# Side-chain replacements in a minibinder against an Eco57I methylase domain

The surface covered by the binder was a largely hydrophobic sheet, with an exposed strand edge and flanking loops, on the Eco57I restriction-modification methylase domain-containing protein from Gluconobacter. All structures and binding outcomes described here were computed, not measured.

Target sequence: KLAERYDLVIGNPPFSNRTVRGTDELGRLGLSLHDYFIARSISRLRPGALAMFVTSRWTMDKSDAGARRTIFETADFVGGVRLPAGAMRDDAGTDVVVDVLVFRRRAPGEDAGDATWLDVAALADTDQGEGPLRINRYFAENGQQVLGRHDWTSGQFGPEYTCKANPL

Starting binder sequence: DEFEKVMEKLLEVFKRALEASEEDREEAIKELRKKARKRRKKKKYKSYKDLGSLISYMFKVFAYYLKKNLGKDINLEFFPLDN

The predicted pose of the binder on its target:
């Protein structure tokens, strides 16, 4: 048991949408496995210290901000980088868009920082007849943090967002 | 090129994570860049599928650098084995 002792956490949680069911406070929130991993890892940091993760885009892009709000209770989002699909694969072997995310655990009494990363935004040129696709406002507004191009692809349930690689 | 762009963006992220003096930060980044380029010579990076390996490698090298050179207490969890 390693509460609040680390100067840095670096993690690459499994890319899984399975819901965590556990007996601890975080485990009772119904988070996906990778969101639970992120929140738990941050709880192990000393105040003021950083956590860095490679995770699926869904931490940032899920319309339901529950996981992001949970993390935001104790940590600020420092910044991130979005990678094009094909750099990594999920548990099912499917190419996925992944993000490198950096968080900072706040010190006791410190005010919360910028909250724009809690929101998702519509991507104008992505409407294929079912409304525009949505990604996290941070990546929608900060294209320089995206190492590729916002795009769409045919998904199992209609159009879905992707990030396409620039030509090599 | 795209390898260099990804490498440099990751180095920017790692630089933000360092609490060391400006001189130590620059030395750490220089060493990490050197190692990434050396790995490129050993492995051909032909497509974006190869970048997962680069990312995992750079995170691993960064964590080891911090433990060895700066005495940081680091929790390093679950990285791909392709190094």
């Amino acid at each position: 048991k390693l509460a609040e002792r680390y100067d840095l956490v670096i993690g690459n949680p499994p890319f899984s949408n399975r819901t965590v069911r556990g007996t601890d406070e975080l485990g009772r929130l119904g988070l996906s496995l990778h969101d639970y991993f992120i929140a738990r890892s941050i709880s192990r940091l000393r105040p003021g210290a950083l956590a860095m993760f490679v995770t699926s885009r869904w931490t940032m892009d899920k319309s339901d901000a529950g996981a992001r709000r949970t993390i935001f209770e104790t940590a600020d989002f420092v910044g991130g980088v979005r990678l094009p699909a094909g750099a990594m694969r999920d548990d099912a072997g499917t190419d996925v868009v992944v993000d490198v995310l950096v968080f900072r655990r706040r010190a006791p009494g410190e005010d919360a920082g910028d909250a724009t990363w809690l929101d998702v935004a519509a991507l104008a040129d992505t409407d294929q007849g079912e409304g525009p696709l949505r990604i996290n406002r941070y990546f929608a507004e900060n294209g320089q943090q995206v190492l590729g191009r916002h795009d769409w692809t045919s998904g199992q349930f209609g159009p879905e967002y992707t990030c396409k690689a620039n030509p090599l | 090129d795209e390898f260099e762009k990804v490498m440099e963006k990751l180095l920017e992220v790692f630089k933000r994570a360092l609490e060391a003096s400006e001189e130590d930060r620059e030395e750490a980044i220089k060493e990490l860049r050197k190692k990434a380029r050396k790995r490129r010579k050993k492995k051909k990076y032909k497509s974006y599928k190869d970048l997962g390996s680069l990312i995992s490698y750079m995170f691993k090298v960064f964590a080891y650098y911090l433990k060895k050179n700066l005495g940081k207490d680091i929790n390093l969890e679950f990285f791909p084995l392709d190094n």

Helices 1 and 3 of the 83-residue binder lay across the sheet, while a short binder strand paired with target L8 and I10. A script chose the replacements, and each mutant was compared with the template, the best design up to that point.

## E2D + K49A

With the template as the baseline, E2D + K49A sharply lowered predicted affinity. Binder E2, in helix 1, had rested against target L168, while K49, in helix 3, had formed a backbone hydrogen bond with target G86 near the like-charged R89. The mutant could not be placed reliably, and neither replacement could be blamed individually.

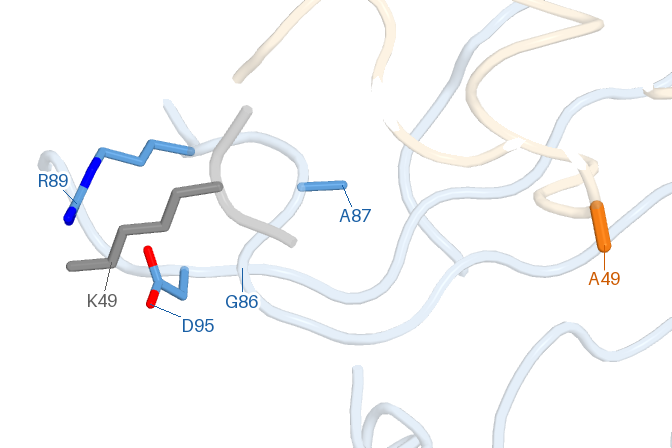
K49A overlaid on the template's pose near target G86, A87 and R89, with the old side chain gray, the new one orange and target residues blue. Here and below, any dashes link polar atoms that lie close in one sampled model; the text goes by what most predictions agree on, which may be fewer bonds.

## A17S + I55V

When A17S + I55V was tried, modelled binding held steady. Serine kept alanine's contact from helix 1 to target L50, whereas the shorter valine in helix 3 only grazed target L83, against which isoleucine had packed. These modest changes in size appeared to be tolerated together.

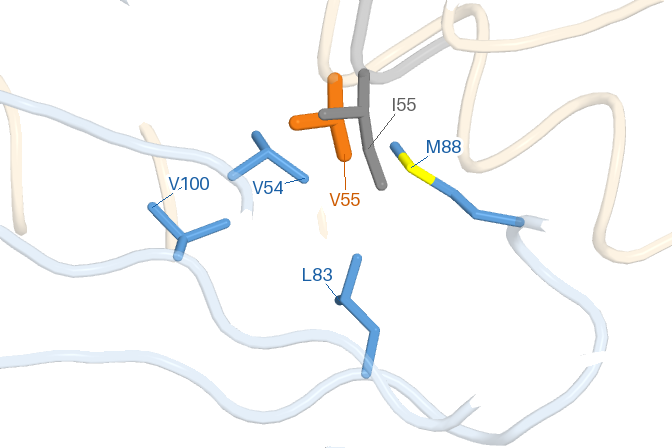
I55V beside target V54, L83, M88 and V100.

## F79E

The F79E mutant looked neither better nor worse than the template in predicted binding. This loop residue exchanged target I10 and G11 for F37, and binder K9 lost its hydrogen bond to target Q145. The aromatic ring seemed dispensable.

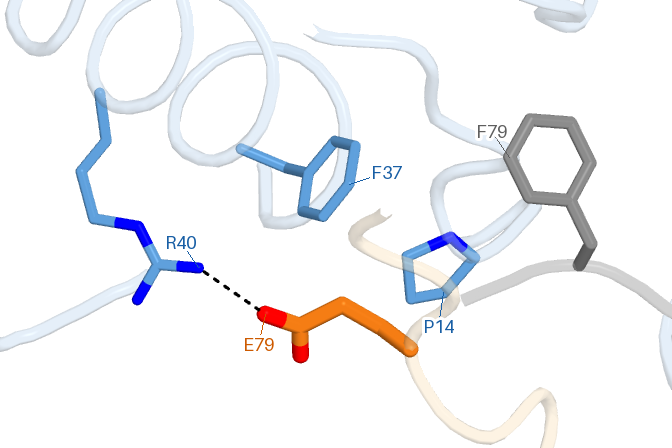
F79E near target P14, F37 and R40, with the template overlaid on the new pose.

## G52L + V61L

G52L + V61L was predicted to be a better binder and became the template. In helix 3, glycine's backbone hydrogen bond with target A87 gave way to leucine packing against target M88, while position 61 made no lasting contact in either form. Added hydrophobic burial at position 52 was a plausible cause, although the replacements were not separated.

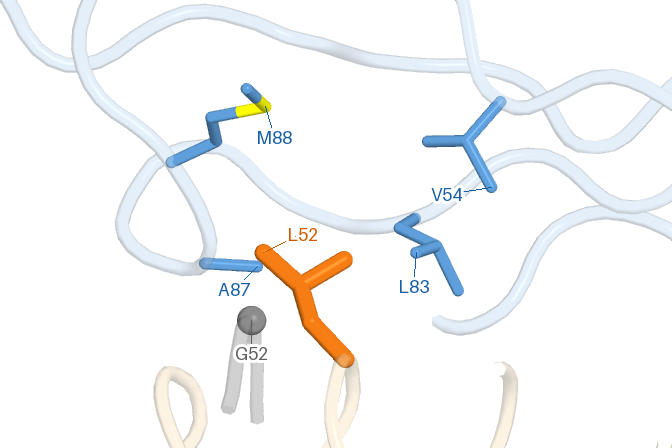
G52L among target V54, L83, A87 and M88.

## N75K

N75K left predicted affinity at the template's level. On the binder strand, lysine retained the contact with target Y6, reached V9 and made backbone hydrogen bonds with L8 and I10. Its proximity to the positive target R44 may have offset these gains.

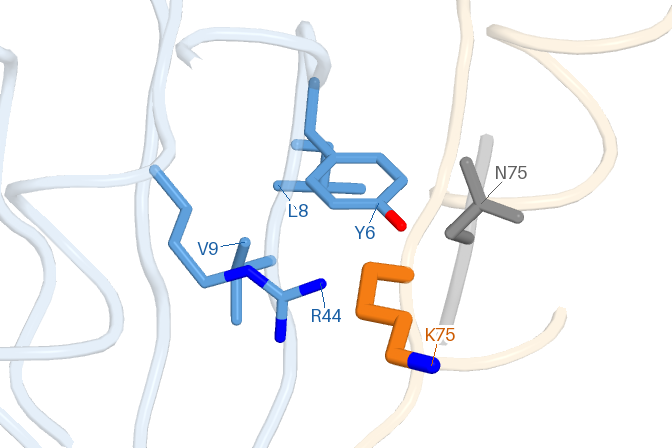
N75K near target Y6, L8, V9 and R44, with the template overlaid on the new pose.

## A17F

On introducing A17F, modelled binding dropped steeply. Alanine in helix 1 had sat against target L50, and with phenylalanine no dependable binding arrangement emerged. Given the earlier tolerance of serine, the site probably had room only for a small side chain.

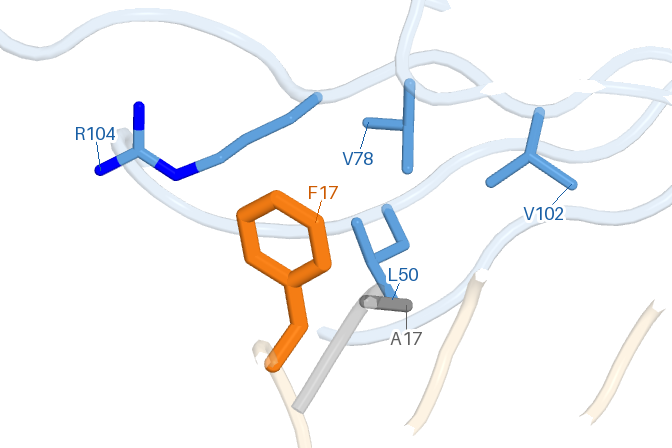
A17F beside target L50, V78, V102 and R104.

## K9A

The K9A mutant looked like a better binder in the prediction and was carried forward. Lysine, in helix 1, had touched target V81 and hydrogen-bonded to the backbone of Q144. Alanine kept V81 and engaged target Q145 through packing and a backbone hydrogen bond, suggesting that a small, uncharged residue let the helix settle more snugly.

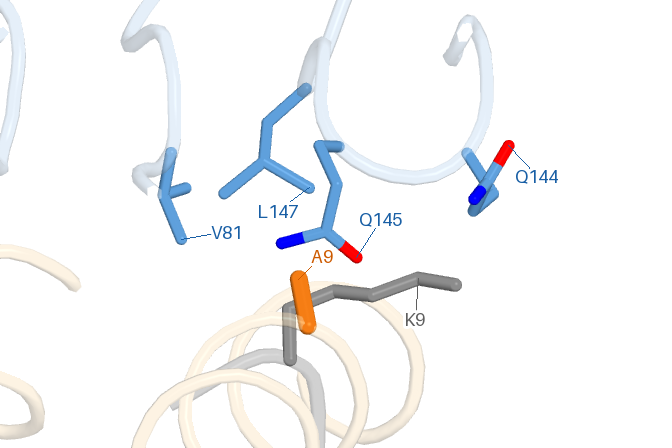
K9A among target V81, Q144, Q145 and L147.

## N75I

N75I was computed to be a probably neutral change. Isoleucine preserved the strand's contact with target Y6 and made a backbone hydrogen bond with L8. Strand pairing relies on main-chain atoms, which may explain why this position accepted such different side chains.

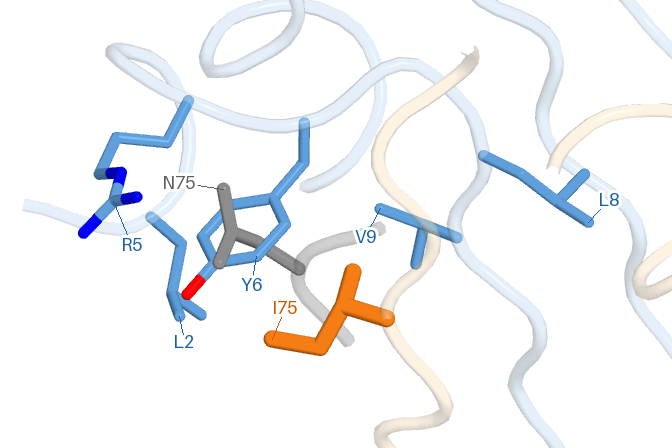
N75I beside target Y6, L8 and V9.

## K5F

Relative to the template, K5F kept expected affinity at baseline. Lysine in helix 1 had only brushed target L147 and N166, whereas phenylalanine lay against Q144, V146 and L147. Binder L81 meanwhile lost target N12 and V54, perhaps cancelling the benefit.

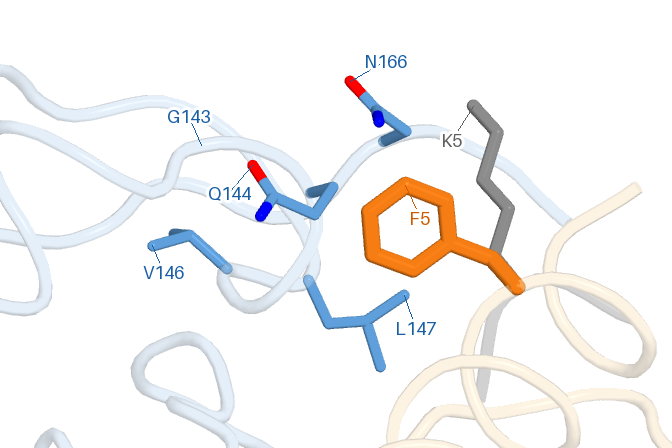
K5F near target Q144, V146, L147 and N166.

## A63K

When A63K was tried, modelled binding fell. Alanine in helix 3 had lightly contacted target L8 and I10; lysine only skimmed I10, and binder A9, F14 and L52 lost their respective contacts with target V81, M52 and M88. A long, charged residue beside this hydrophobic patch may have unsettled both helices.

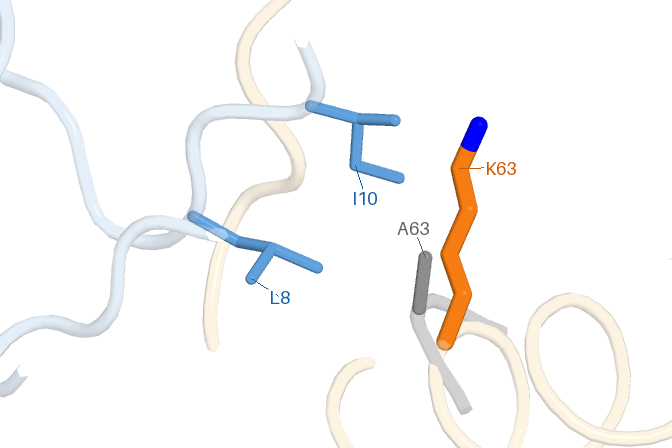
A63K beside target L8 and I10.

## L52K + F62S

The L52K + F62S mutant looked far worse than the template in predicted binding. Lysine still reached target M88, but serine gave up the packing of binder F62 against target L50 and M52. Both replacements made helix 3 more polar where it faced hydrophobic residues, so either could have contributed.

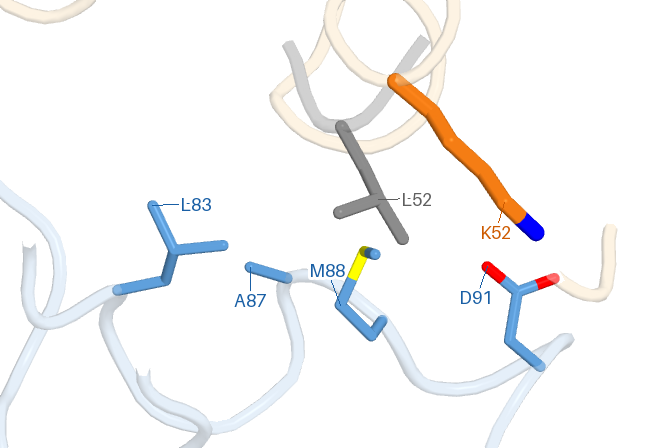
L52K among target L83, A87, M88 and D91.

## A9D + L76M

A9D + L76M was predicted to be a poorer binder. Aspartate lost alanine's contact with target V81 and its hydrogen bond to Q145, while methionine on the binder strand met target I10 as leucine had. The contacts pointed toward a poorly accommodated charge at position 9, without excluding an effect of L76M.

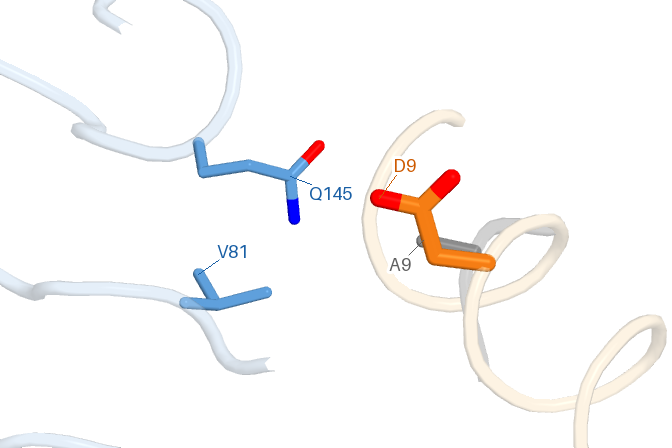
A9D near target V81 and Q145, with the template overlaid on the new pose.

## F62N + D73N

Against the template, F62N + D73N greatly lowered predicted affinity. The binder shifted, its residue 62 left target L50 and M52, and its loop residue 73 lost a backbone hydrogen bond to target D7. Both mutants with a polar residue at position 62 had thus fared badly, implicating the lost ring, though each carried a second replacement.

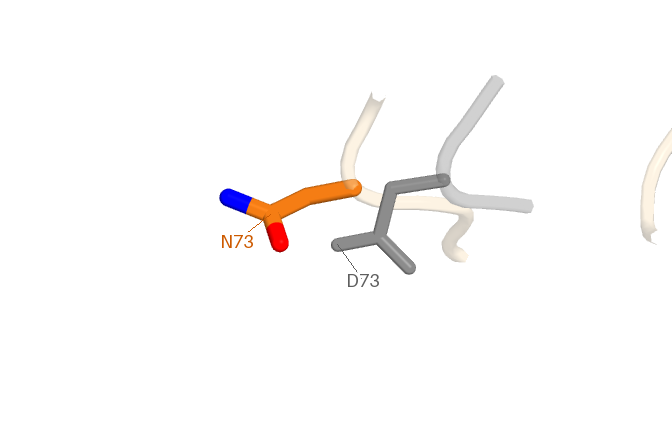
D73N, with the template overlaid on the new pose.

## N75K + E77K

With N75K + E77K, modelled binding rose, and the mutant became the template. Binder residue 75 stayed against target Y6, while residue 77 traded contact with target V9 and a salt bridge to R44 for a backbone hydrogen bond with I10.

N75K alone had been neutral on an earlier template, suggesting a role for E77K or the combination. The contacts did not fully explain the gain, since K77 lay near the like-charged target R44 and glutamate had made the same backbone bond in the starting design.

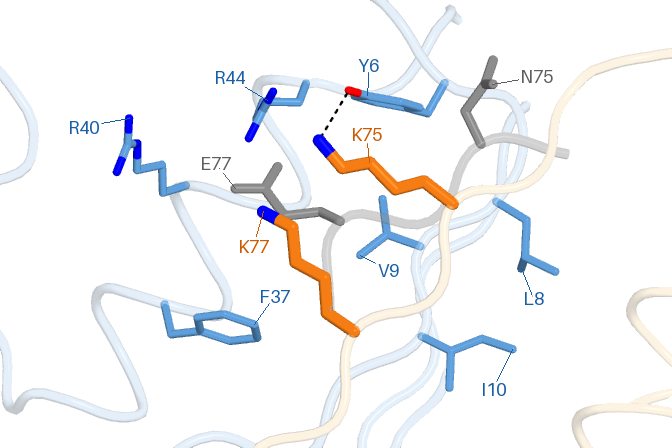
N75K + E77K alongside target Y6, V9, I10, F37 and R44.

## E2L

The E2L mutant looked like a weaker binder in the prediction. Glutamate had lain against target L147, N166 and L168 and hydrogen-bonded to N166, whereas leucine made only glancing contact with P84 and L147. Glutamate's reach and polar tip probably helped secure the start of helix 1.

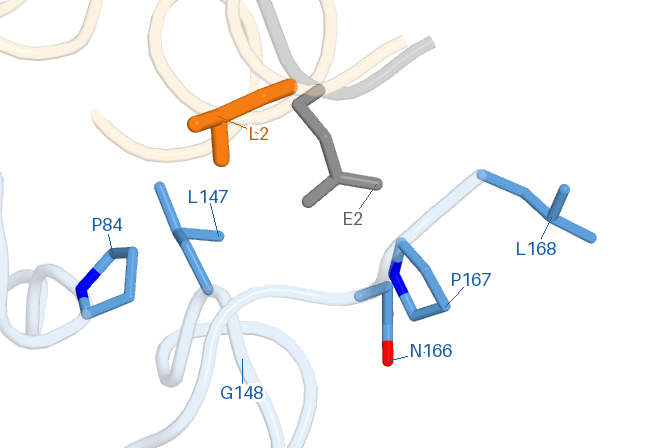
E2L near target P84, L147, N166 and L168.

## The resulting design and the target's preferences

The best design carried K9A + G52L + V61L + N75K + E77K. It was predicted to bind far better than the starting design, with a confidently modelled interface.

Final binder sequence: DEFEKVMEALLEVFKRALEASEEDREEAIKELRKKARKRRKKKKYKSYKDLLSLISYMFKLFAYYLKKNLGKDIKLKFFPLDN

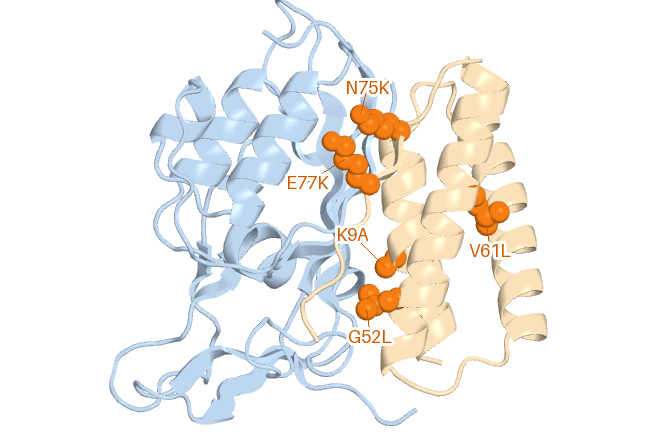
The final complex, with the target pale blue, the binder pale orange and side chains that differ from the start as orange spheres.

The predictions favored a hydrophobic face on helix 3, with binder L52 against target M88, I55 against L83 and V100, F59 against I10, M52, V54 and V100, and F62 against L50 and M52. On helix 1 they favored glutamate at position 2, alanine at 9 and a small residue at 17. Binder positions 75 to 77 ran along the target's strand edge, where lysines at 75 and 77 were favored together, while positions 5, 75 and 79 tolerated quite different side chains.

The changes to avoid, according to the predictions, were bulk at binder position 17, lysine at 63 and leucine at 2. On the less direct evidence of paired replacements, so were polar residues at 52 or 62 and aspartate at 2 or 9.